Editing a nanobody against ThiS from Aeromicrobium

The target, thiamine biosynthesis protein ThiS (possibly one domain of it): MTAGHISIVLDGTPTKVPAGSTLRETIARHIDRELDASSAPIDGGRLGVAVAVDGMVVPRGDWHDHLMVDGAAVDVVTATQGG

The starting nanobody: QVQLVESGGGLVQAGGSLRLSCAVSGRISSNDALGWFRQAPGKEREFVATIQASGDSTLYADSVKGRFTISRDTAKNMVFLQMNSLKIEDTALYYCAVIDFDYDYDNPGADPEIYWGQGTQVTVSS

Here is the predicted structure of the unmutated complex.
């Protein structure tokens, strides 16, 4: 057994992530954006997401400290790209 | 300001169906999401479903997927939640919500602002 990966449910899809992954790095990969330590996009643009873990909204300031747990349900609500 | 008025709650037997409605007034950006959350007594408010304001992209909590359907009537500025195969654990106060991704325009790291209605009670009996 490797303790290298866990399984979460990301927008309804079983997804393997490294053990010890934070919500920030999980979301960054999911939306294909680079995020700084404050979970803001490095490119300076707007992020346009709201995230719930097991139904509860997690503020962006908490993403860096929110560890992914095996079986977590992560739902990512995305803005419609305007303009 | 955005105002949200929910209706359609009530008492329903387990296995039954109920349709919630939400009348939305005020300014809504095409970039917003609309949705439903719920709060059972003694618990935190939890996500149920969302739909994009300008599109038809939907997202559901795992616990309701396949049983609940969110939809919009854009002409009437309404959001609906069709709830089928109801379970006792679906008993909650159901809130309509608007998620405003552009609330703090000058701070791209800011969280979205979520606007809530007053809620409509759904009680599922055995």
């Amino acid at each position: 057994m490797t303790a290298g990966h866990i399984s979460i449910v990301l927008d309804g899809t079983p997804t393997k992530v490294p053990a010890g992954s934070t919500l920030r790095e999980t979301i960054a990969r999911h939306i294909d954006r680079e995020l700084d330590a404050s979970s803001a996009p490095i490119d300076g643009g707007r992020l346009g997401v709201a995230v719930a873990v097991d139904g509860m909204v997690v503020p962006r300031g908490d993403w860096h400290d929110h560890l992914m747990v095996d079986g977590a349900a992560v739902d990512v609500v995305t803005a419609t790209q305007g303009g | 300001q955005v105002q949200l008025v929910e209706s359609g709650g009530g008492l329903v037997q387990a296995g039954g169906s109920l349709r919630l409605s939400c009348a939305v007034s005020g300014r809504i950006s095409s970039n917003d999401a609309l949705g439903w959350f719920r709060q059972a007594p003694g618990k935190e408010r939890e996500f149920v479903a969302t739909i994009q304001a300008s599109g038809d992209s939907t997202l559901y909590a795992d616990s309701v997927k396949g049983r609940f359907t969110i939809s919009r009537d854009t002409a009437k500025n309404m959001v609906f939640l069709q709830m089928n195969s109801l379970k006792i654990e679906d008993t909650a106060l159901y809130y309509c919500a608007v998620i405003d991704f552009d609330y703090d325009y000058d701070n791209p790291g800011a969280d979205p602002e979520i606007y809530w209605g007053q809620g409509t009670q759904v009680t599922v009996s055995s």

Both chains are numbered sequentially, without antibody numbering. Nothing here was made or tested, and all structures and outcomes are computed.

The site spanned the target's strands around Ala50 and Val77 and the neighbouring loops. In the starting model, the binder's Leu59 (CDR2) and Phe101 (CDR3) lay on those strands. Further along CDR3, Asp102 formed a salt bridge with the target's Arg46, and Asp111 met the target's Pro59 and Arg60. CDR1 and CDR2 hydrogen bonded to the target's Thr80, while framework residues covered the target's Gly55 to Val57. Each variant was built from the running best, initially this design.

1. The N31W, I114L variant, set against the running best, was predicted to be a weaker binder. In CDR1, Asn31 had hydrogen bonded to the backbone of the target's Thr80, whereas tryptophan only leaned on the target's Thr80 and Arg46. Position 114 in CDR3 lost a faint touch on the target's Val57, and the binder's Tyr105 lost its backbone bond to Arg46. The added bulk may not have repaid the lost hydrogen bonds.

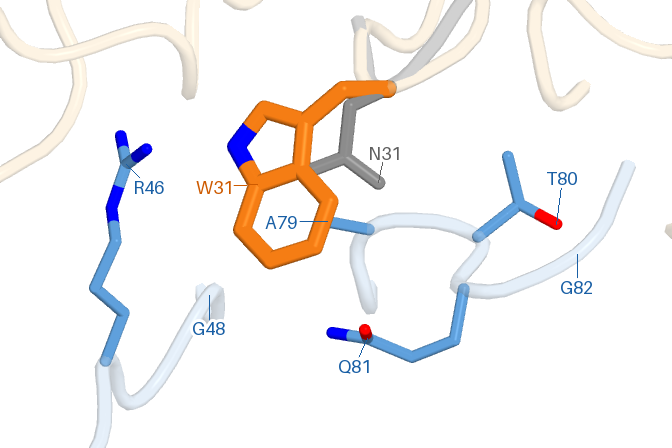
N31W near the target's Arg46 and Thr80, with the old side chain gray, the new one orange and target residues blue. Each close-up shows one of several predicted models, with close polar atoms joined by dashes; the text goes by what most predictions agree on, which may be fewer bonds.

2. With Q52R, Y105S and A110G, predicted binding was diminished. In CDR2, Arg52 kept glutamine's contacts and added a hydrogen bond to the target's Thr78. In CDR3, however, positions 105 and 110 lost their backbone bonds to the target's Arg46 and Arg60, and elsewhere the binder's Leu59 slipped off the target's Val77. These losses perhaps outweighed the new bond and some extra packing on the target's Ala50.

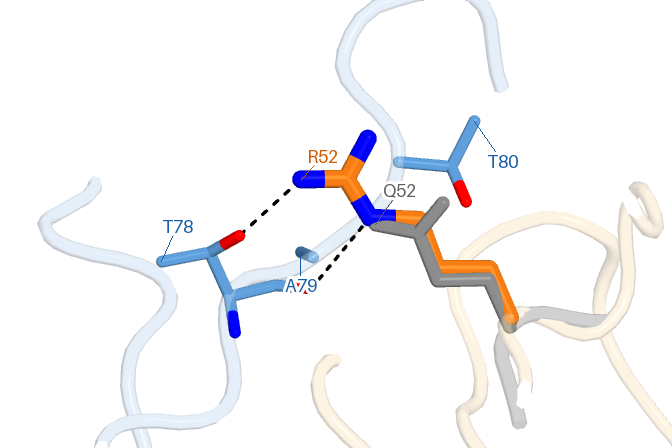
Q52R beside the target's Thr78, Ala79 and Thr80.

3. When the binder carried D102Q and D111M, its predicted affinity fell sharply, and no reliable pose emerged. Both CDR3 aspartates had sat by target arginines, Asp102 pairing with Arg46 and Asp111 bonding to the backbone of Arg60. Neutral replacements cannot form salt bridges, which plausibly hurt on this positively charged patch, though the two edits could not be separated.

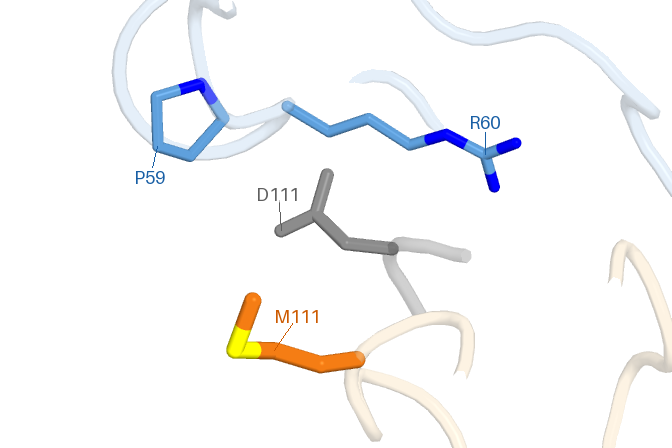
D111M by the target's Pro59 and Arg60, laid onto the earlier design's pose.

4. After A33I, Y103E and Y105S, the binder was expected to bind far more loosely, with no dependable placement on the target. Ala33 in CDR1 had grazed the target's Val77, so isoleucine may have crowded that spot. In CDR3, Tyr103 had made no lasting contact and Tyr105 had bonded to the target's Arg46 through its backbone, which says little about so large a loss.

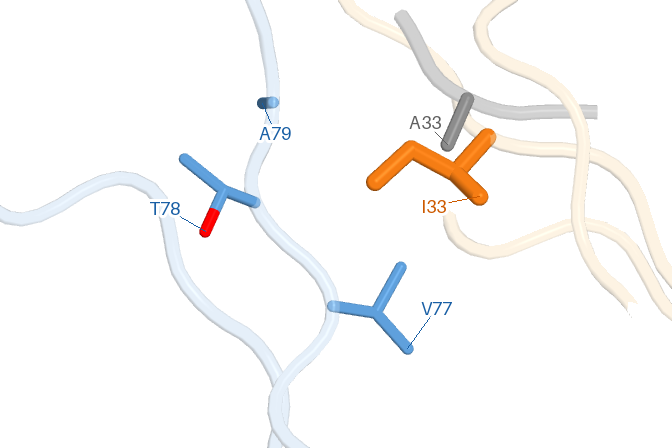
A33I near the target's Val77, Thr78 and Ala79.

5. The call for T50W with S54L was that predicted binding went down. Both sit in CDR2. Tryptophan rested on the target's Val77 as threonine had, but the binder's Leu59 lost its contact there, suggesting competition for space. Leu54 lay against the target's Thr80 without a hydroxyl to repeat serine's hydrogen bond.

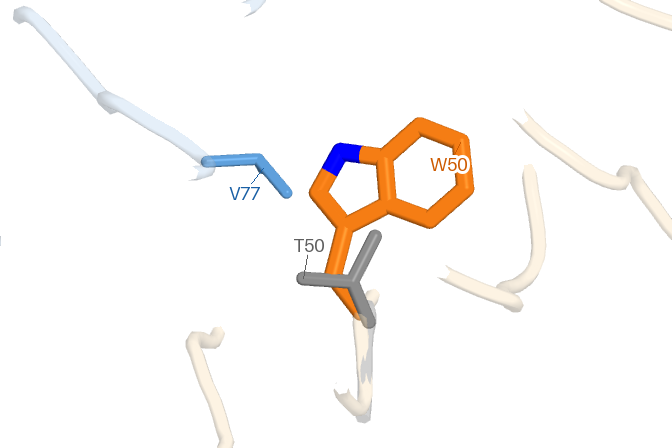
T50W against the target's Val77.

6. The N31R, G109A variant was modelled as a stronger binder and became the running best. Arg31 kept the bond to the backbone of the target's Thr80 and stretched to the target's terminal Gly83. Ala109 in CDR3 brushed the target's Ser38, Ala40 and Arg60. Longer reach or a stiffer loop may have helped, even though Arg31 brought a like charge close to the target's Arg46.

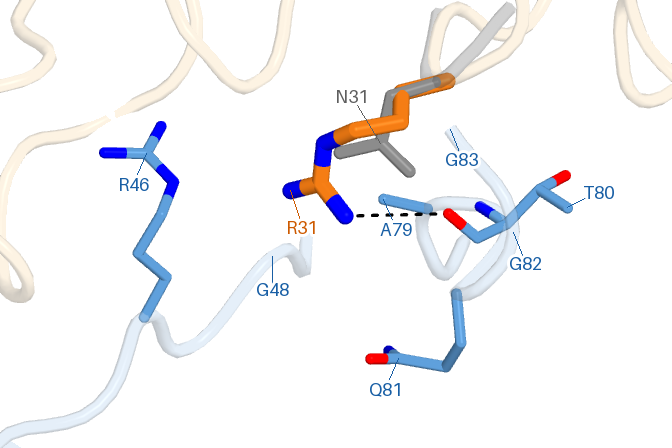
N31R near the target's Arg46 and its Ala79 to Gly83 tail.

7. With L59F and D111N, predicted binding was greatly diminished, and the complex could not be modelled with confidence. The binder's Leu59 had nestled against the target's Asp11, Asp75, Val76 and Val77, where a rigid ring might fit poorly. Asn111 kept aspartate's shape but removed the negative charge beside the target's Arg60. Either edit could have been responsible.

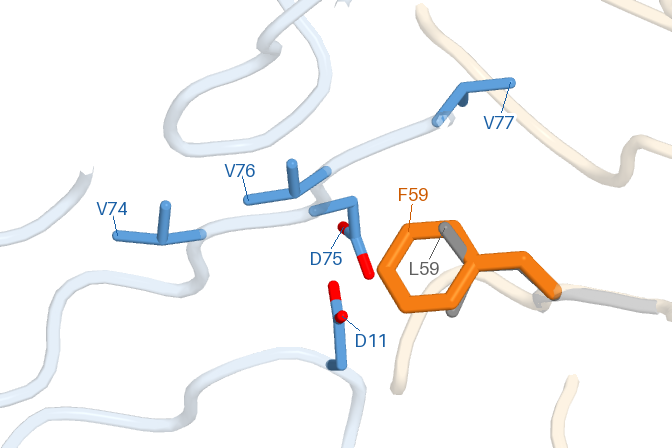
L59F by the target's Asp11 and Val74 to Val77, laid onto the earlier design's pose.

8. When the binder carried S54G, D56G and E113K, its predicted affinity rose, making this the running best. Gly54 gave up serine's hydrogen bond and only skimmed the target's Thr80, while positions 56 (CDR2) and 113 (CDR3) had no stable contact before or after. The binder's Gln52 gained a bond to the target's Thr78, and Arg31 lost its bond to Thr80. The contacts did not clearly explain the gain, though glycines may have let CDR2 settle more comfortably.

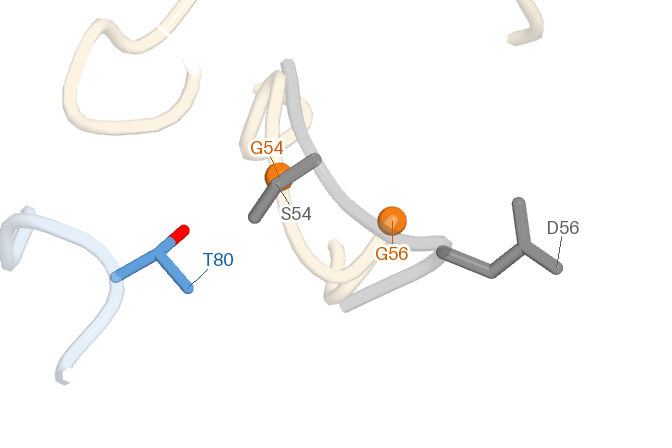
S54G and D56G with the target's Thr80.

9. After I99L and Y105P, the binder was predicted to bind more tightly, and both CDR3 edits joined the running best. Leu99 touched the target's Ala50 and Val77 as lightly as isoleucine had, and Pro105 gave up tyrosine's contact with the target's Arg46. The changes came nearby: the binder's Arg31 and Pro108 settled against Arg46, Pro108 also met the target's Gly45, and positions 108 and 110 lost backbone bonds to the target's Arg60. Proline restricts the backbone, so a reshaped loop is one possible explanation.

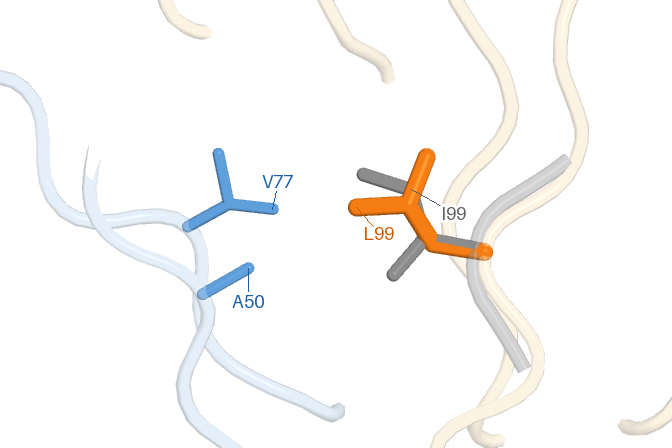
I99L near the target's Ala50 and Val77.

10. For D106G with A109G, the computed call was that binding went down. Position 106 in CDR3 made no steady contact in either form. Ala109 had by now been resting on the target's Ala40 and Arg60, and glycine lost that packing while keeping a backbone bond to Arg60. The missing methyl group, a floppier loop or both could account for the decline.

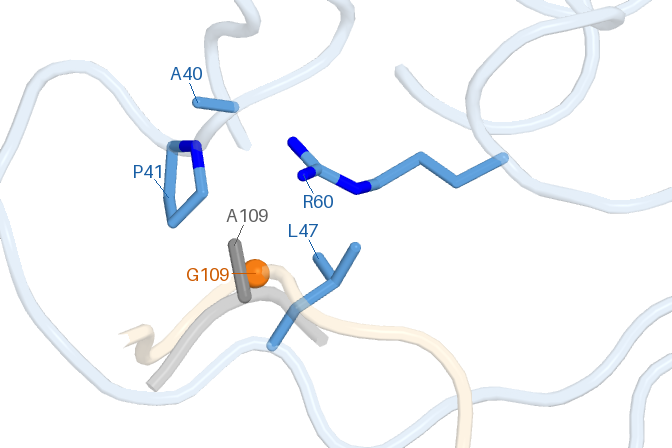
A109G among the target's Ala40, Pro41, Leu47 and Arg60.

11. The L99H, F101E variant was predicted to be a far weaker binder, and it had no trustworthy pose. The binder's Phe101 had covered the target's Gly48, Val49, Val77, Thr78 and Ala79, with Leu99 at the edge of the same largely nonpolar surface. Placing a charge and a polar ring there probably sacrificed hydrophobic packing and made water costly to displace.

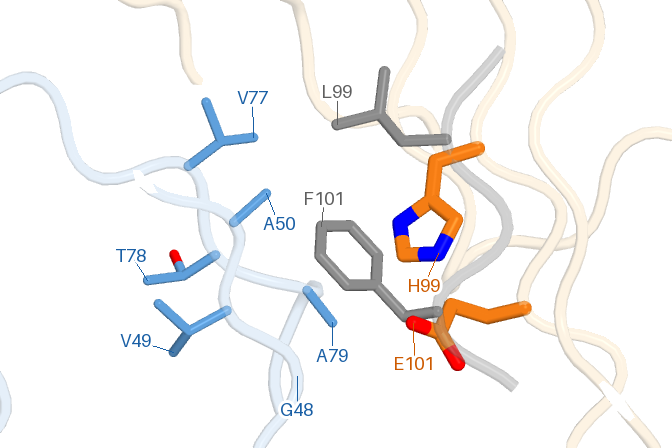
F101E and L99H by the target's Gly48 to Ala50 and Val77 to Ala79, laid onto the earlier design's pose.

12. With R31N and A109G, predicted binding was greatly diminished. These edits undid variant 6. Arg31 had lain against the target's Arg46, Ala79 and Gly83, whereas the shorter asparagine only skimmed the area. Gly109 again lost its packing, and a backbone bond between the binder's Gly54 and the target's Thr80 disappeared. The drop exceeded that of variant 10, which shared A109G, hinting that Arg31 mattered.

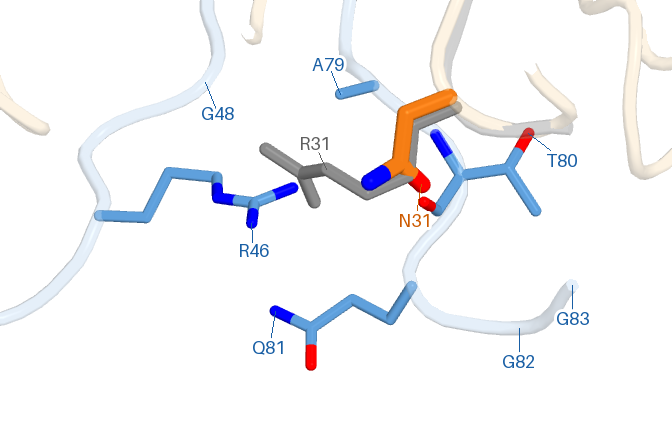
R31N near the target's Arg46 and Ala79 to Gly83.

13. When the binder carried L59V and D111Y, its predicted affinity fell steeply, and its position on the target became uncertain. Valine may have been too short to fill leucine's place on the target's Asp75 to Val77 strand. Tyrosine put a large neutral ring where aspartate had fitted against the target's Pro59 and Arg60. As in variant 7, the two positions changed together, so neither could be singled out.

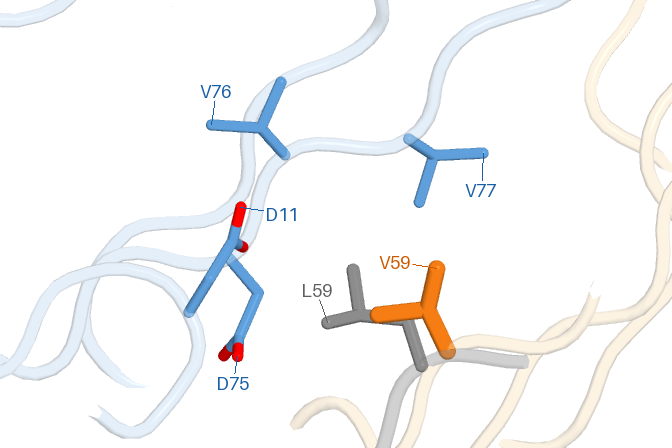
L59V by the target's Asp11 and Asp75 to Val77.

14. After D102N and N107G, the binder was expected to bind much more loosely. Asn102 lost the salt bridge and scarcely reached the target's Arg46, and Gly107 in CDR3 lost a slight touch on the target's Arg60. The binder's Arg31 also left the target's Ala79, while Leu99 moved onto the target's Val77. Since asparagine is about the size of aspartate, the missing charge was the likeliest cause, although glycine may also have loosened the loop.

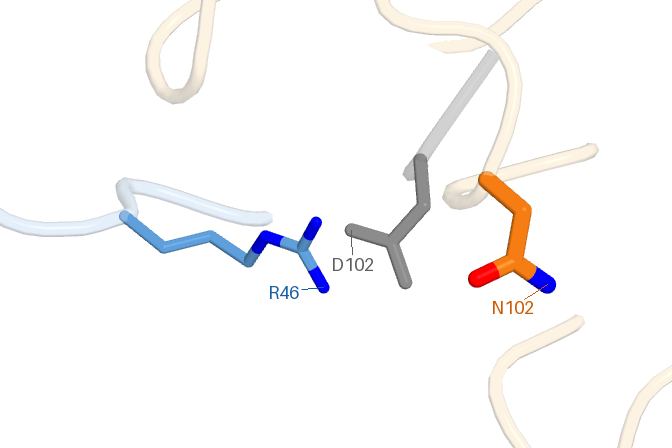
D102N beside the target's Arg46.

15. The prediction for R31L, D102S and P108V was that binding went far down. Leu31 made only glancing contacts in place of arginine's packing, and Ser102 lost the salt bridge to the target's Arg46. Val108 kept proline's contacts with the target's Gly45 and Arg46 and its backbone bond to the target's Leu47, which pointed suspicion at the other two edits. The binder's Phe101 also shifted from the target's Thr78 toward Ala50.

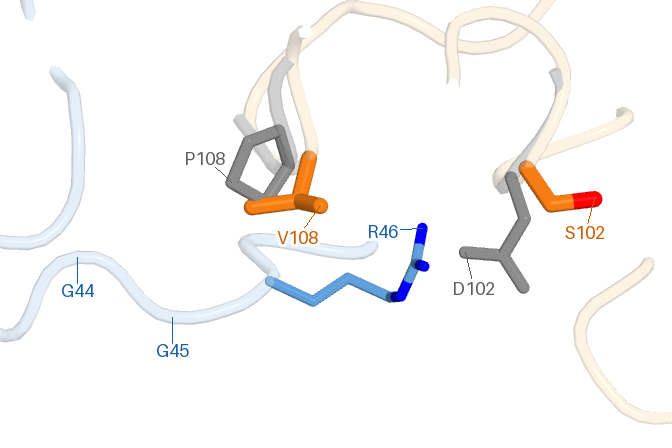
P108V and D102S near the target's Gly44, Gly45 and Arg46.

16. The L59R, D102A variant was computed to be a far weaker binder, with no convincing pose. Arginine at binder position 59 might have paired with the target's Asp11 or Asp75, but it also put a charge next to the target's Val76 and Val77. Alanine removed the partner for the target's Arg46, and that alone may have done much of the damage.

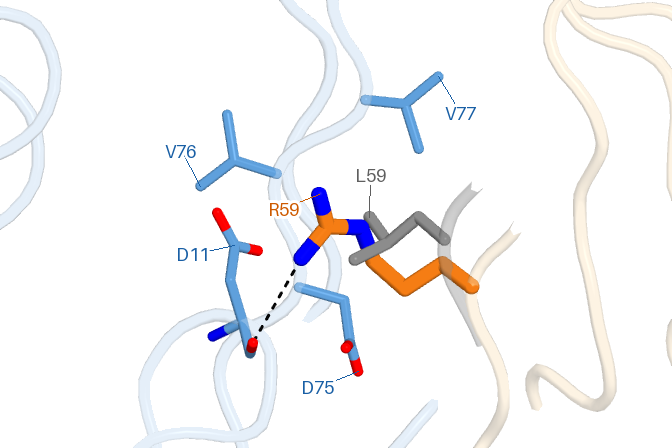
L59R by the target's Asp11 and Asp75 to Val77.

17. With R31T, T50Y and P108L, predicted binding was heavily diminished. The binder's Tyr50 added hydrogen bonds to the target's Thr78, but Leu59 came off the target's Val77, as it had with tryptophan at 50. Thr31 only brushed the surface arginine had covered, and the binder's Gly54 lost its bond to the target's Thr80. Leu108 preserved proline's contacts, so positions 31 and 50 were the more likely causes.

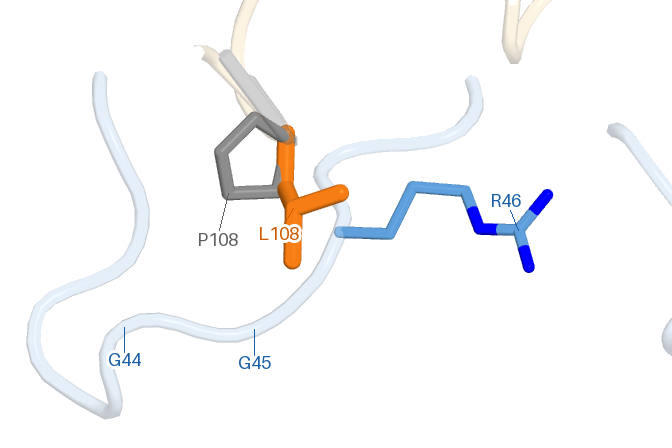
P108L near the target's Gly44, Gly45 and Arg46.

18. When the binder carried R31I and G54Y, its predicted affinity fell a long way, and no credible pose was found. Isoleucine presumably lacked arginine's reach toward the target's Gly83. Tyrosine added bulk where the backbone of Gly54 had bonded to the target's Thr80, possibly disturbing that close approach.

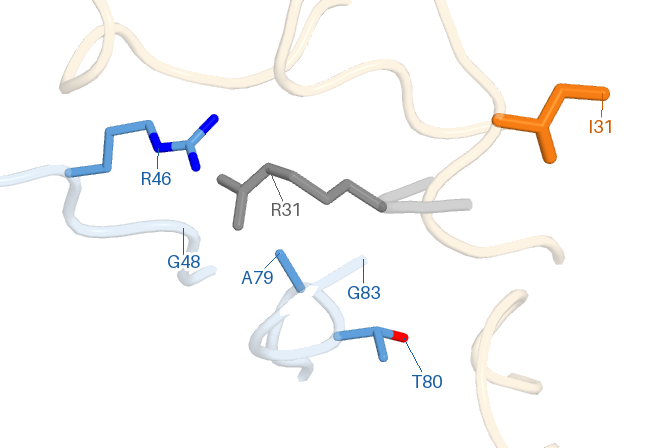
R31I near the target's Arg46, Ala79, Thr80 and Gly83, laid onto the earlier design's pose.

The overall best was variant 9, carrying N31R, S54G, D56G, I99L, Y105P, G109A and E113K. It had a confidently modelled interface and was predicted to bind far better than the start.

Its sequence: QVQLVESGGGLVQAGGSLRLSCAVSGRISSRDALGWFRQAPGKEREFVATIQAGGGSTLYADSVKGRFTISRDTAKNMVFLQMNSLKIEDTALYYCAVLDFDYDPDNPAADPKIYWGQGTQVTVSS

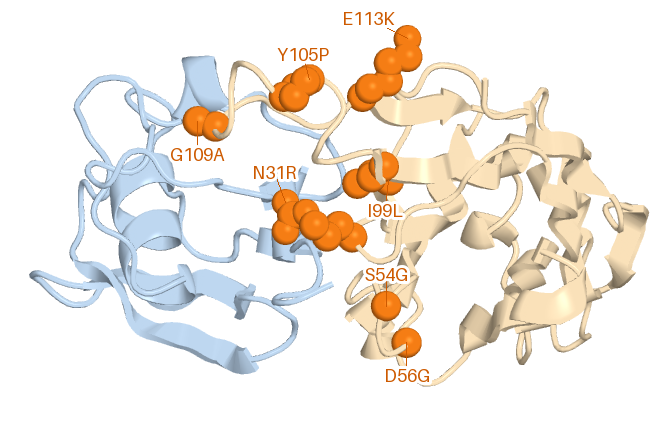
The whole final complex, with the target pale blue, the binder pale orange and side chains that differ from the start as orange spheres.

What this target wants has to be inferred, since every variant combined edits. The predictions favor a hydrophobic centre, with the binder's Phe101 and Leu59 on the strands around the target's Val77 and a small threonine at binder position 50 leaving them room. They also favor aspartates at binder positions 102 and 111, facing the target's Arg46 and Arg60. Every variant that replaced Leu59, Phe101 or either aspartate was predicted to bind far worse. The framework contacts with the target's Gly55 to Val57 persisted but were never edited.

Around that centre, the predictions favor a long arginine at binder position 31 despite the nearby like charge, a small residue at 54 beside the target's Thr80, and alanine over glycine at 109. Leu99 and Pro105 were favored as a pair. The things to avoid are neutralizing the two aspartates, putting polar or charged groups on the nonpolar patch, and adding bulk at binder positions 50 or 54. An extra hydrogen bond to the target's Thr78 did not rescue variants that lost packing or bonds elsewhere.